Student: What is the target?

Tutor: A J domain-containing protein from Myxococcota. Its binding site is mostly helical, mixing basic and aromatic side chains.

Student: The target sequence is MNDRLDLLDYYTLLDIPSDAAVTDVKKAFRKFARRYHPDRFAGGDVDKLSRASQIYRRGSEAYQILTNPVSRRAYDRVLRMGKLRLSTEEKDKAEAEVKAADEPKKKEQPIRSPQAMAFYNKAAAAARSGQWRDAWRSMKAAVEVEPDNSLLRARLSQIEARLRTSR

The starting minibinder is SNEKIDKLLEAFAELAAETNDEEALEQYKFMAKFARDSLEEGEMDEEEAVEILKFAKAHLKIYKKELEEKKKKQ

Predicted complex (target, then binder):
């Protein structure tokens, strides 16, 4: 369907400003749902009823995205890039990030195992020499020895990011 | 417990199951949670919740018909 629904961002669809509080989003959705009540389209043609239902479903999607803080941040980011809607992949990613954020954060801890420390030092030396693949290999071994150590995981992620930006 | 809302949620869930579609199930789950949370927080009274759930179920019926129309074109 090629219509104006794909041209509306979620804030415009719900008739609220982009800085609206969650309580205002909730109030807007109740008003929105009343506006698109099927009885208001009773006796209309099938196309009007189908369009009202499509608008309602888009409004339900908007509510779900805007009342979840992680998905709202993701949406605001893509909106600045000119996208009016989160893709299914972006929505799923945002939900996964919320679930991950609900897990208790572990403090960064010193490396406990001599083997993990040896691998860590080897990785650090390789990174200082610009040998990012060797640094990755050694840091991965350190993480395998102490999988719950947040310092090692953070360093592994840094090395992986470096590899993505290198040739 | 609110018997009117429970009956409506049951009918809504049955419609979602009959639709056999992931989006239909998500519509049910979303609206059930929205209505229950709004009642618990005092943001809606019982009559508003019944009304909103009836709207949501009616929209699901329309969506189901749209899915059936798409299958006929395939």
């Amino acid at each position: 369907m090629n219509d104006r629904l794909d041209l509306l961002d979620y804030y415009t669809l719900l008739d609220i400003p982009s800085d609206a509080a969650v309580t205002d989003v909730k109030k807007a959705f109740r008003k929105f749902a009343r506006r698109y009540h099927p009885d208001r389209f009773a006796g209309g043609d099938v196309d009007k009823l189908s369009r009202a239902s499509q608008i309602y479903r888009r409004g339900s999607e908007a509510y779900q995205i805007l009342t979840n803080p992680v998905s709202r941040r993701a949406y605001d980011r893509v909106l600045r890039m000119g996208k009016l809607r989160l893709s299914t992949e972006e929505k799923d990613k945002a939900e996964a990030e919320v679930k991950a954020a609900d897990e208790p954060k572990k403090k960064e801890q010193p490396i406990r195992s001599p083997q993990a420390m040896a691998f860590y030092n080897k990785a650090a030396a390789a990174a200082r020499s610009g040998q990012w693949r060797d640094a990755w290999r050694s840091m991965k071994a350190a993480v395998e020895v102490e999988p719950d150590n947040s310092l090692l995981r953070a360093r592994l992620s840094q090395i992986e990011a470096r590899l993505r930006t290198s040739r | 417990s609110n018997e009117k809302i429970d009956k409506l949620l049951e009918a809504f869930a049955e419609l979602a199951a009959e639709t056999n579609d992931e989006e239909a199930l998500e519509q049910y789950k979303f609206m059930a949670k929205f209505a229950r949370d709004s009642l618990e927080e005092g943001e809606m009274d019982e009559e508003e919740a019944v009304e909103i759930l009836k709207f949501a179920k009616a929209h699901l019926k329309i969506y189901k018909k749209e899915l059936e129309e798409k299958k006929k074109k395939q």

How do they meet?

Tutor: The binder's second helix lies against target F29, R30 and Y63, while its third runs past R34, P38, Y56 and R57. All structures and binding effects here are a model's predictions, not measurements. Each round edits the best design so far, the parent.

Student: Will the target be bound less tightly after E to K at position 40?

Tutor: No, about equally tightly, as predicted. Neither side chain at this second-helix position keeps a steady hold on the target, which may explain why reversing the charge matters little. The parent stays.

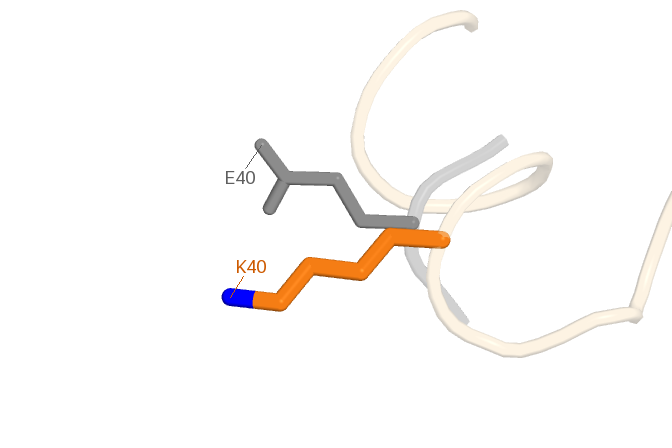
E to K at binder position 40, with no target residue near enough to draw; close-ups show old side chains gray, new ones orange and target residues blue. Only one of the repeated predictions is pictured each time, with dashes for its possible hydrogen bonds; the description keeps to bonds found in a majority of the models.

Student: What is your verdict on A to V at position 56 with Y to K at position 63?

Tutor: A predicted hindrance, so both are dropped. In the third helix, binder A56 grazes target Y56 and binder Y63 rests against target R57. The variant cannot be placed reliably, but swapping a ring for a positive charge beside arginine could be costly.

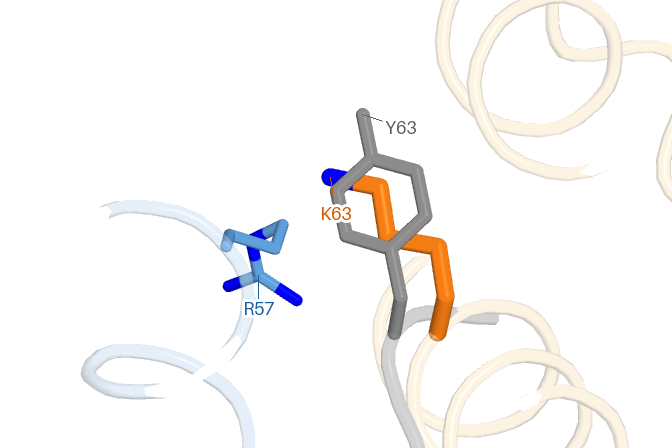
Y to K at binder position 63, beside target R57.

Student: I only have budget for improvements. Do E to Y at position 23, H to N at 59 and E to I at 66 qualify?

Tutor: They don't; predicted binding is flat. Binder Y23 leans on target R57, which E23 only brushed. Binder N59 keeps target P38 and Y56 but loses the hydrogen bond to Y36's backbone. Binder I66 trades a hydrogen bond to target S50 and a salt bridge to R57 for packing against L49 and S50. Gains and losses may cancel.

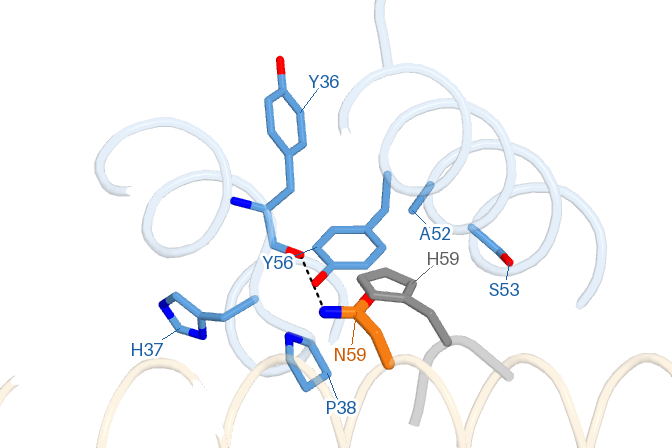
H to N at binder position 59, among target Y36, P38, S53 and Y56.

Student: Tell me plainly whether E to W at position 51, F to W at 55 and I to S at 62 help or harm.

Tutor: They harm predicted binding, and leave no trustworthy pose. In the parent, E51 skims target R34, F55 meets R34 and H37, and I62 meets L49 and S53. The tryptophans may crowd the third helix's face, or serine may cover too little.

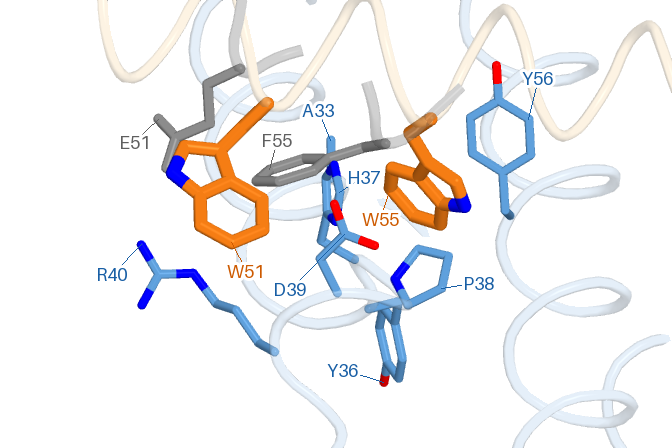
F to W at binder position 55 and E to W at 51, near target A33, H37 and Y56.

Student: What consequence do F to K at position 30, E to D at 51 and A to G at 56 have?

Tutor: Predicted binding becomes much weaker, with no dependable placement. Binder F30 normally nestles among target F29, S60, Y63 and Q64, whereas the other edited residues hardly reach the target. A charge in that aromatic patch is the likeliest culprit, though it isn't isolated.

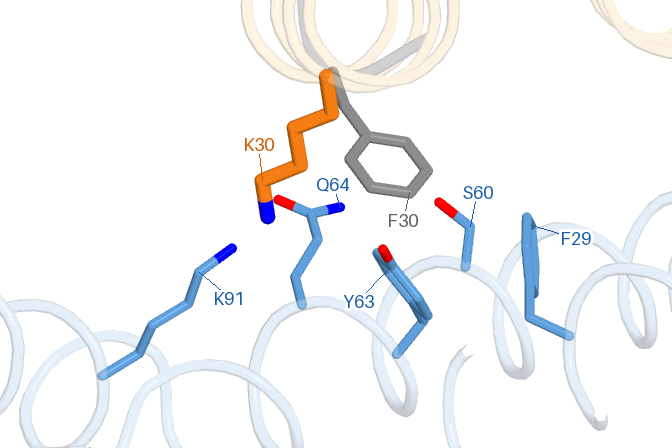
F to K at binder position 30, overlaid on the parent's pose near target F29, S60, Y63 and Q64.

Student: Would F to M at position 55, A to E at 56 and E to D at 66 strengthen the grip?

Tutor: No, predicted binding stays roughly level. Binder M55 keeps target H37 and swaps R34 for A33, and binder E56 hydrogen-bonds to target Y56. The shorter binder D66 keeps target S50 but loses the R57 salt bridge, and binder F30 and M31 slip off target F29. The starting design remains the parent.

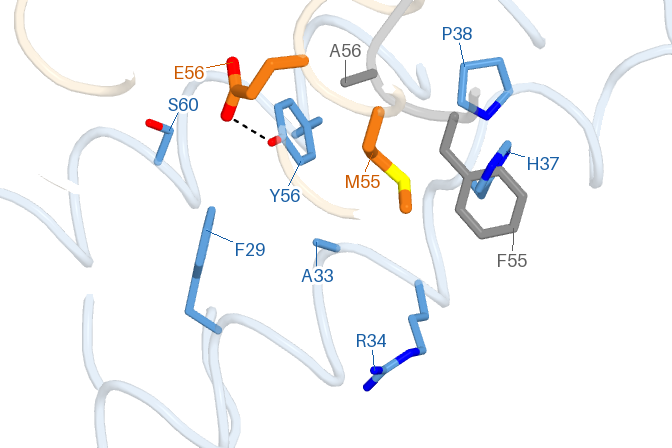
F to M at binder position 55 and A to E at 56, near target A33, H37 and Y56.

Student: Will binding be looser after I to W at position 52, H to Y at 59 and I to F at 62?

Tutor: Yes, that is the prediction, and the pose becomes uncertain. In the parent, I52 just reaches target A33, H59 bonds to Y36's backbone, and I62 sits against L49 and S53. Larger rings at all these positions may overfill the interface.

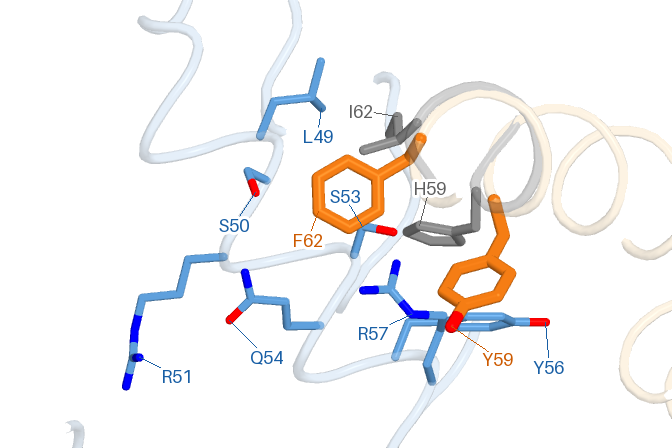
H to Y at binder position 59 and I to F at 62, overlaid on the parent's pose near target L49, S53 and Y56.

Student: And your verdict on Q to D at position 27 with I to V at 62?

Tutor: A hindrance, by prediction. Binder Q27 lightly touches target R57, and valine shortens the side chain facing target L49 and S53. Without a reliable pose, contacts can't tell us which edit matters.

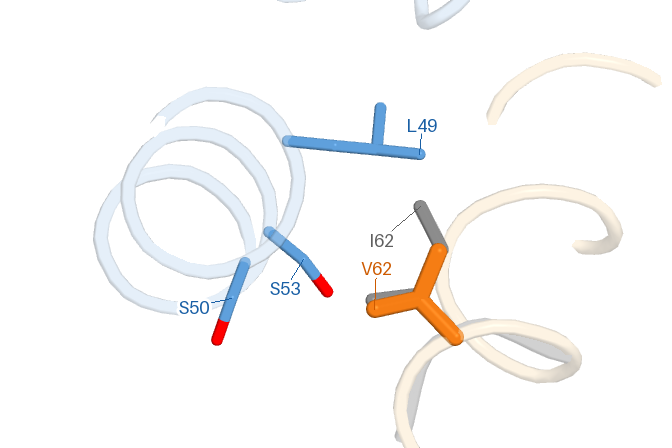
I to V at binder position 62, overlaid on the parent's pose near target L49, S50 and S53.

Student: Does I to M at position 52 earn a place in my budget?

Tutor: It does; predicted binding goes up. Where isoleucine only grazed target A33, methionine lies against R30, A33 and R34. Its longer, flexible chain probably reaches the arginines' hydrocarbon stems. Binder E43 also gains a salt bridge to target K26, although binder M31 leaves target F29. This becomes the parent.

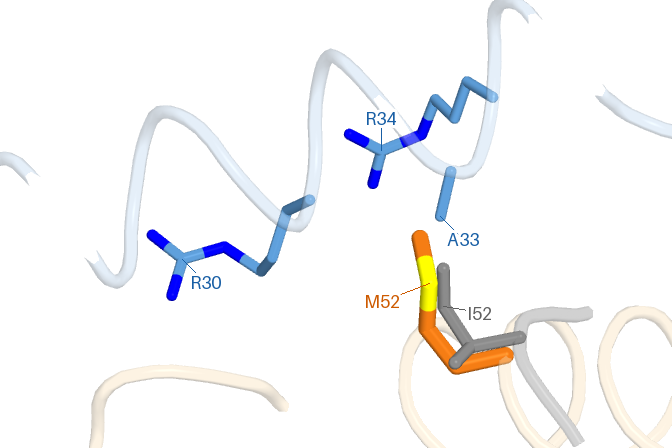
I to M at binder position 52, beside target R30, A33 and R34.

Student: Does A to E at position 56, on its own, help or harm?

Tutor: It harms predicted binding and is dropped. Glutamate again hydrogen-bonds to target Y56, which alanine hardly touches. But binder E23, E43 and E48 lose salt bridges to target R57, K26 and R30, respectively. The local gain may cost a better overall fit.

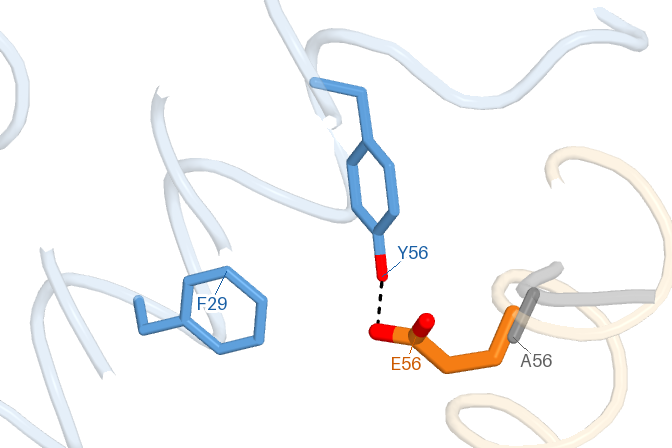
A to E at binder position 56, near target F29 and Y56.

Student: What follows from F to M at position 34 with F to I at 55?

Tutor: Predicted binding becomes much stronger, and both are carried forward. Binder M34 keeps target Y63 but gives up F29 and R30. Binder I55 retains target A33, R34 and H37 and adds Y56, while binder E51 settles against R34. Slimmer hydrophobic side chains may let both helices seat better; the credit belongs to the pair.

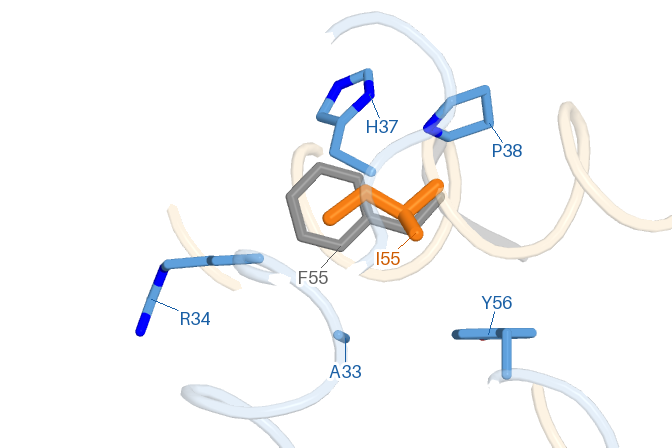
F to I at binder position 55, with the old binder overlaid on the new pose, near target A33, R34, H37 and Y56.

Student: Would F to Y at position 30, H to F at 59 and I to N at 62 tighten the grip?

Tutor: No, the modelled grip weakens. Binder Y30 keeps target Q64 but loses Y63. Binder F59 touches more of the target, yet cannot make histidine's hydrogen bonds to target S53 and Y36's backbone. Binder N62 keeps target L49 but loses P38 and S53. Any of these losses could contribute.

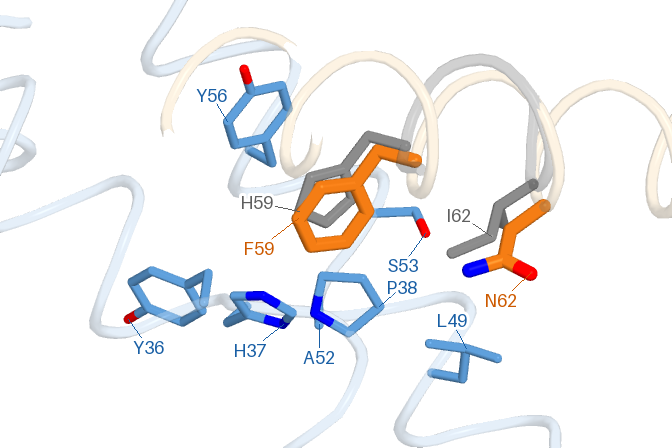
H to F at binder position 59 and I to N at 62, near target Y36, P38, L49 and S53.

Student: Will the target be held less tightly after E to V at position 43 and E to K at 51?

Tutor: Yes, less tightly in the model. Binder E43, in the loop, pairs with target K26, and binder E51 with target R34. Valine merely brushes target R30, and lysine finds no steady partner. This basic stretch seems to favor acids, so the parent stays.

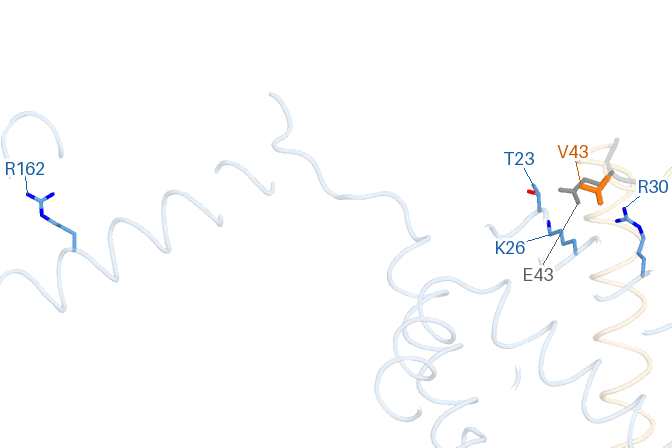
E to V at binder position 43, near target T23, K26 and R30.

Student: What is your verdict on E to K at position 10, S to E at 38 and A to G at 56?

Tutor: A predicted help, giving a new parent. Binder position 10, in the first helix, makes no steady target contact either way, and 56 still only skims target Y56. Binder S38 grazed target Y63; E38 hydrogen-bonds to it, lies against K26 and forms a salt bridge with R30. Binder E43 adds hydrogen bonds to target T23 and R30. That polar network plausibly explains the gain, though the edits come together.

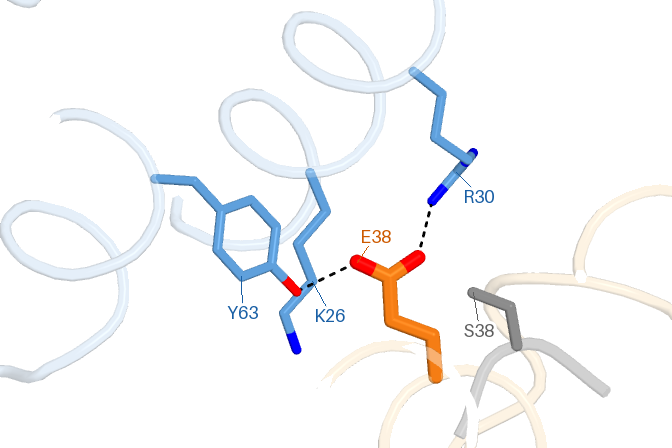
S to E at binder position 38, among target K26, R30 and Y63.

Student: Are N to Y at position 2, A to S at 58 and I to V at 62 worth my budget?

Tutor: No; predicted binding is flat, so the parent stays. Binder position 2 remains off the interface, S58 touches target P38 as alanine did, and V62 retains target P38, L49 and S53. Valine thus looks tolerable here, suggesting its earlier setback involved the aspartate at binder position 27 or the different parent.

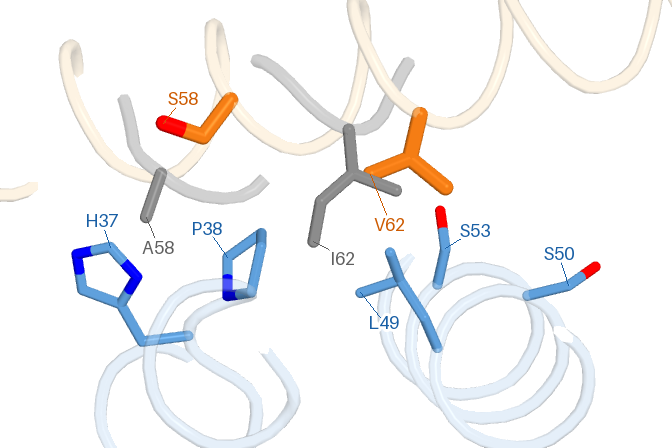
I to V at binder position 62 and A to S at 58, near target P38, L49 and S53.

Student: Plainly, do E to S at position 38, L to E at 39 and M to F at 52 help or harm?

Tutor: They harm predicted binding. Binder F52 meets target R30, A33 and R34 as methionine does, and position 39 stays out of contact. Serine loses E38's hold on target K26, R30 and Y63, and binder E43 loses its hydrogen bonds to T23 and R30. This supports E38's importance without isolating it.

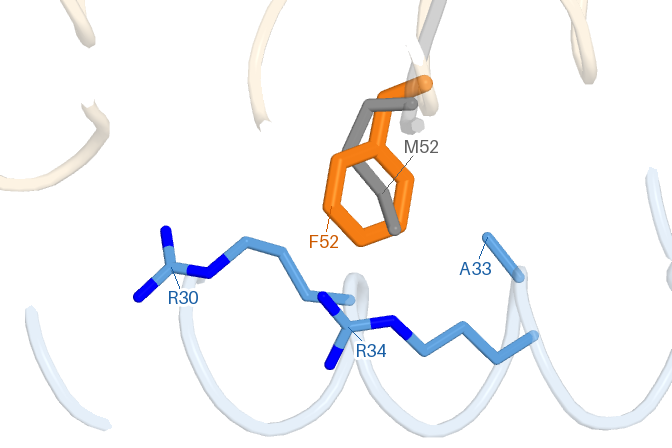
M to F at binder position 52, beside target R30, A33 and R34.

Student: Which design is best overall?

Tutor: The one carrying K10, M34, E38, M52, I55 and G56, predicted to bind far better than the start, with a confidently modelled interface: SNEKIDKLLKAFAELAAETNDEEALEQYKFMAKMARDELEEGEMDEEEAVEMLKIGKAHLKIYKKELEEKKKKQ

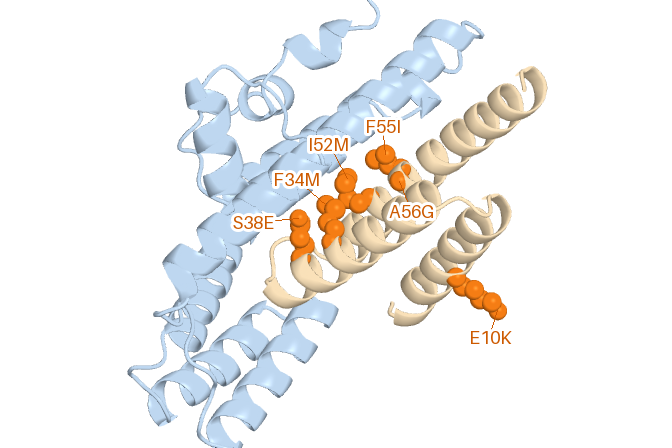
The final complex, with the target pale blue, the binder pale orange and side chains that differ from the start as orange spheres.

Student: What does this target want from a binder?

Tutor: The predictions favor a hydrophobic center edged with acids. Binder F30 and M34 cover target F29 and Y63, while flexible M52 and compact I55 lie along target A33 and R34. Binder H59 supplies a hydrogen bond to target Y36's backbone, and isoleucine or valine at 62 covers target P38 and L49. Glutamates at binder positions 38, 41, 43, 48 and 51 meet target K26, R30 and R34, while binder Y63 and E66 engage target R57.

The predictions favor keeping binder position 56 small, and discourage removing the acids facing target K26, R30 and R34. They also caution against lysine at binder positions 30 or 63, polar residues at 62 and bulkier rings along the third helix, though those warnings all come from combined edits.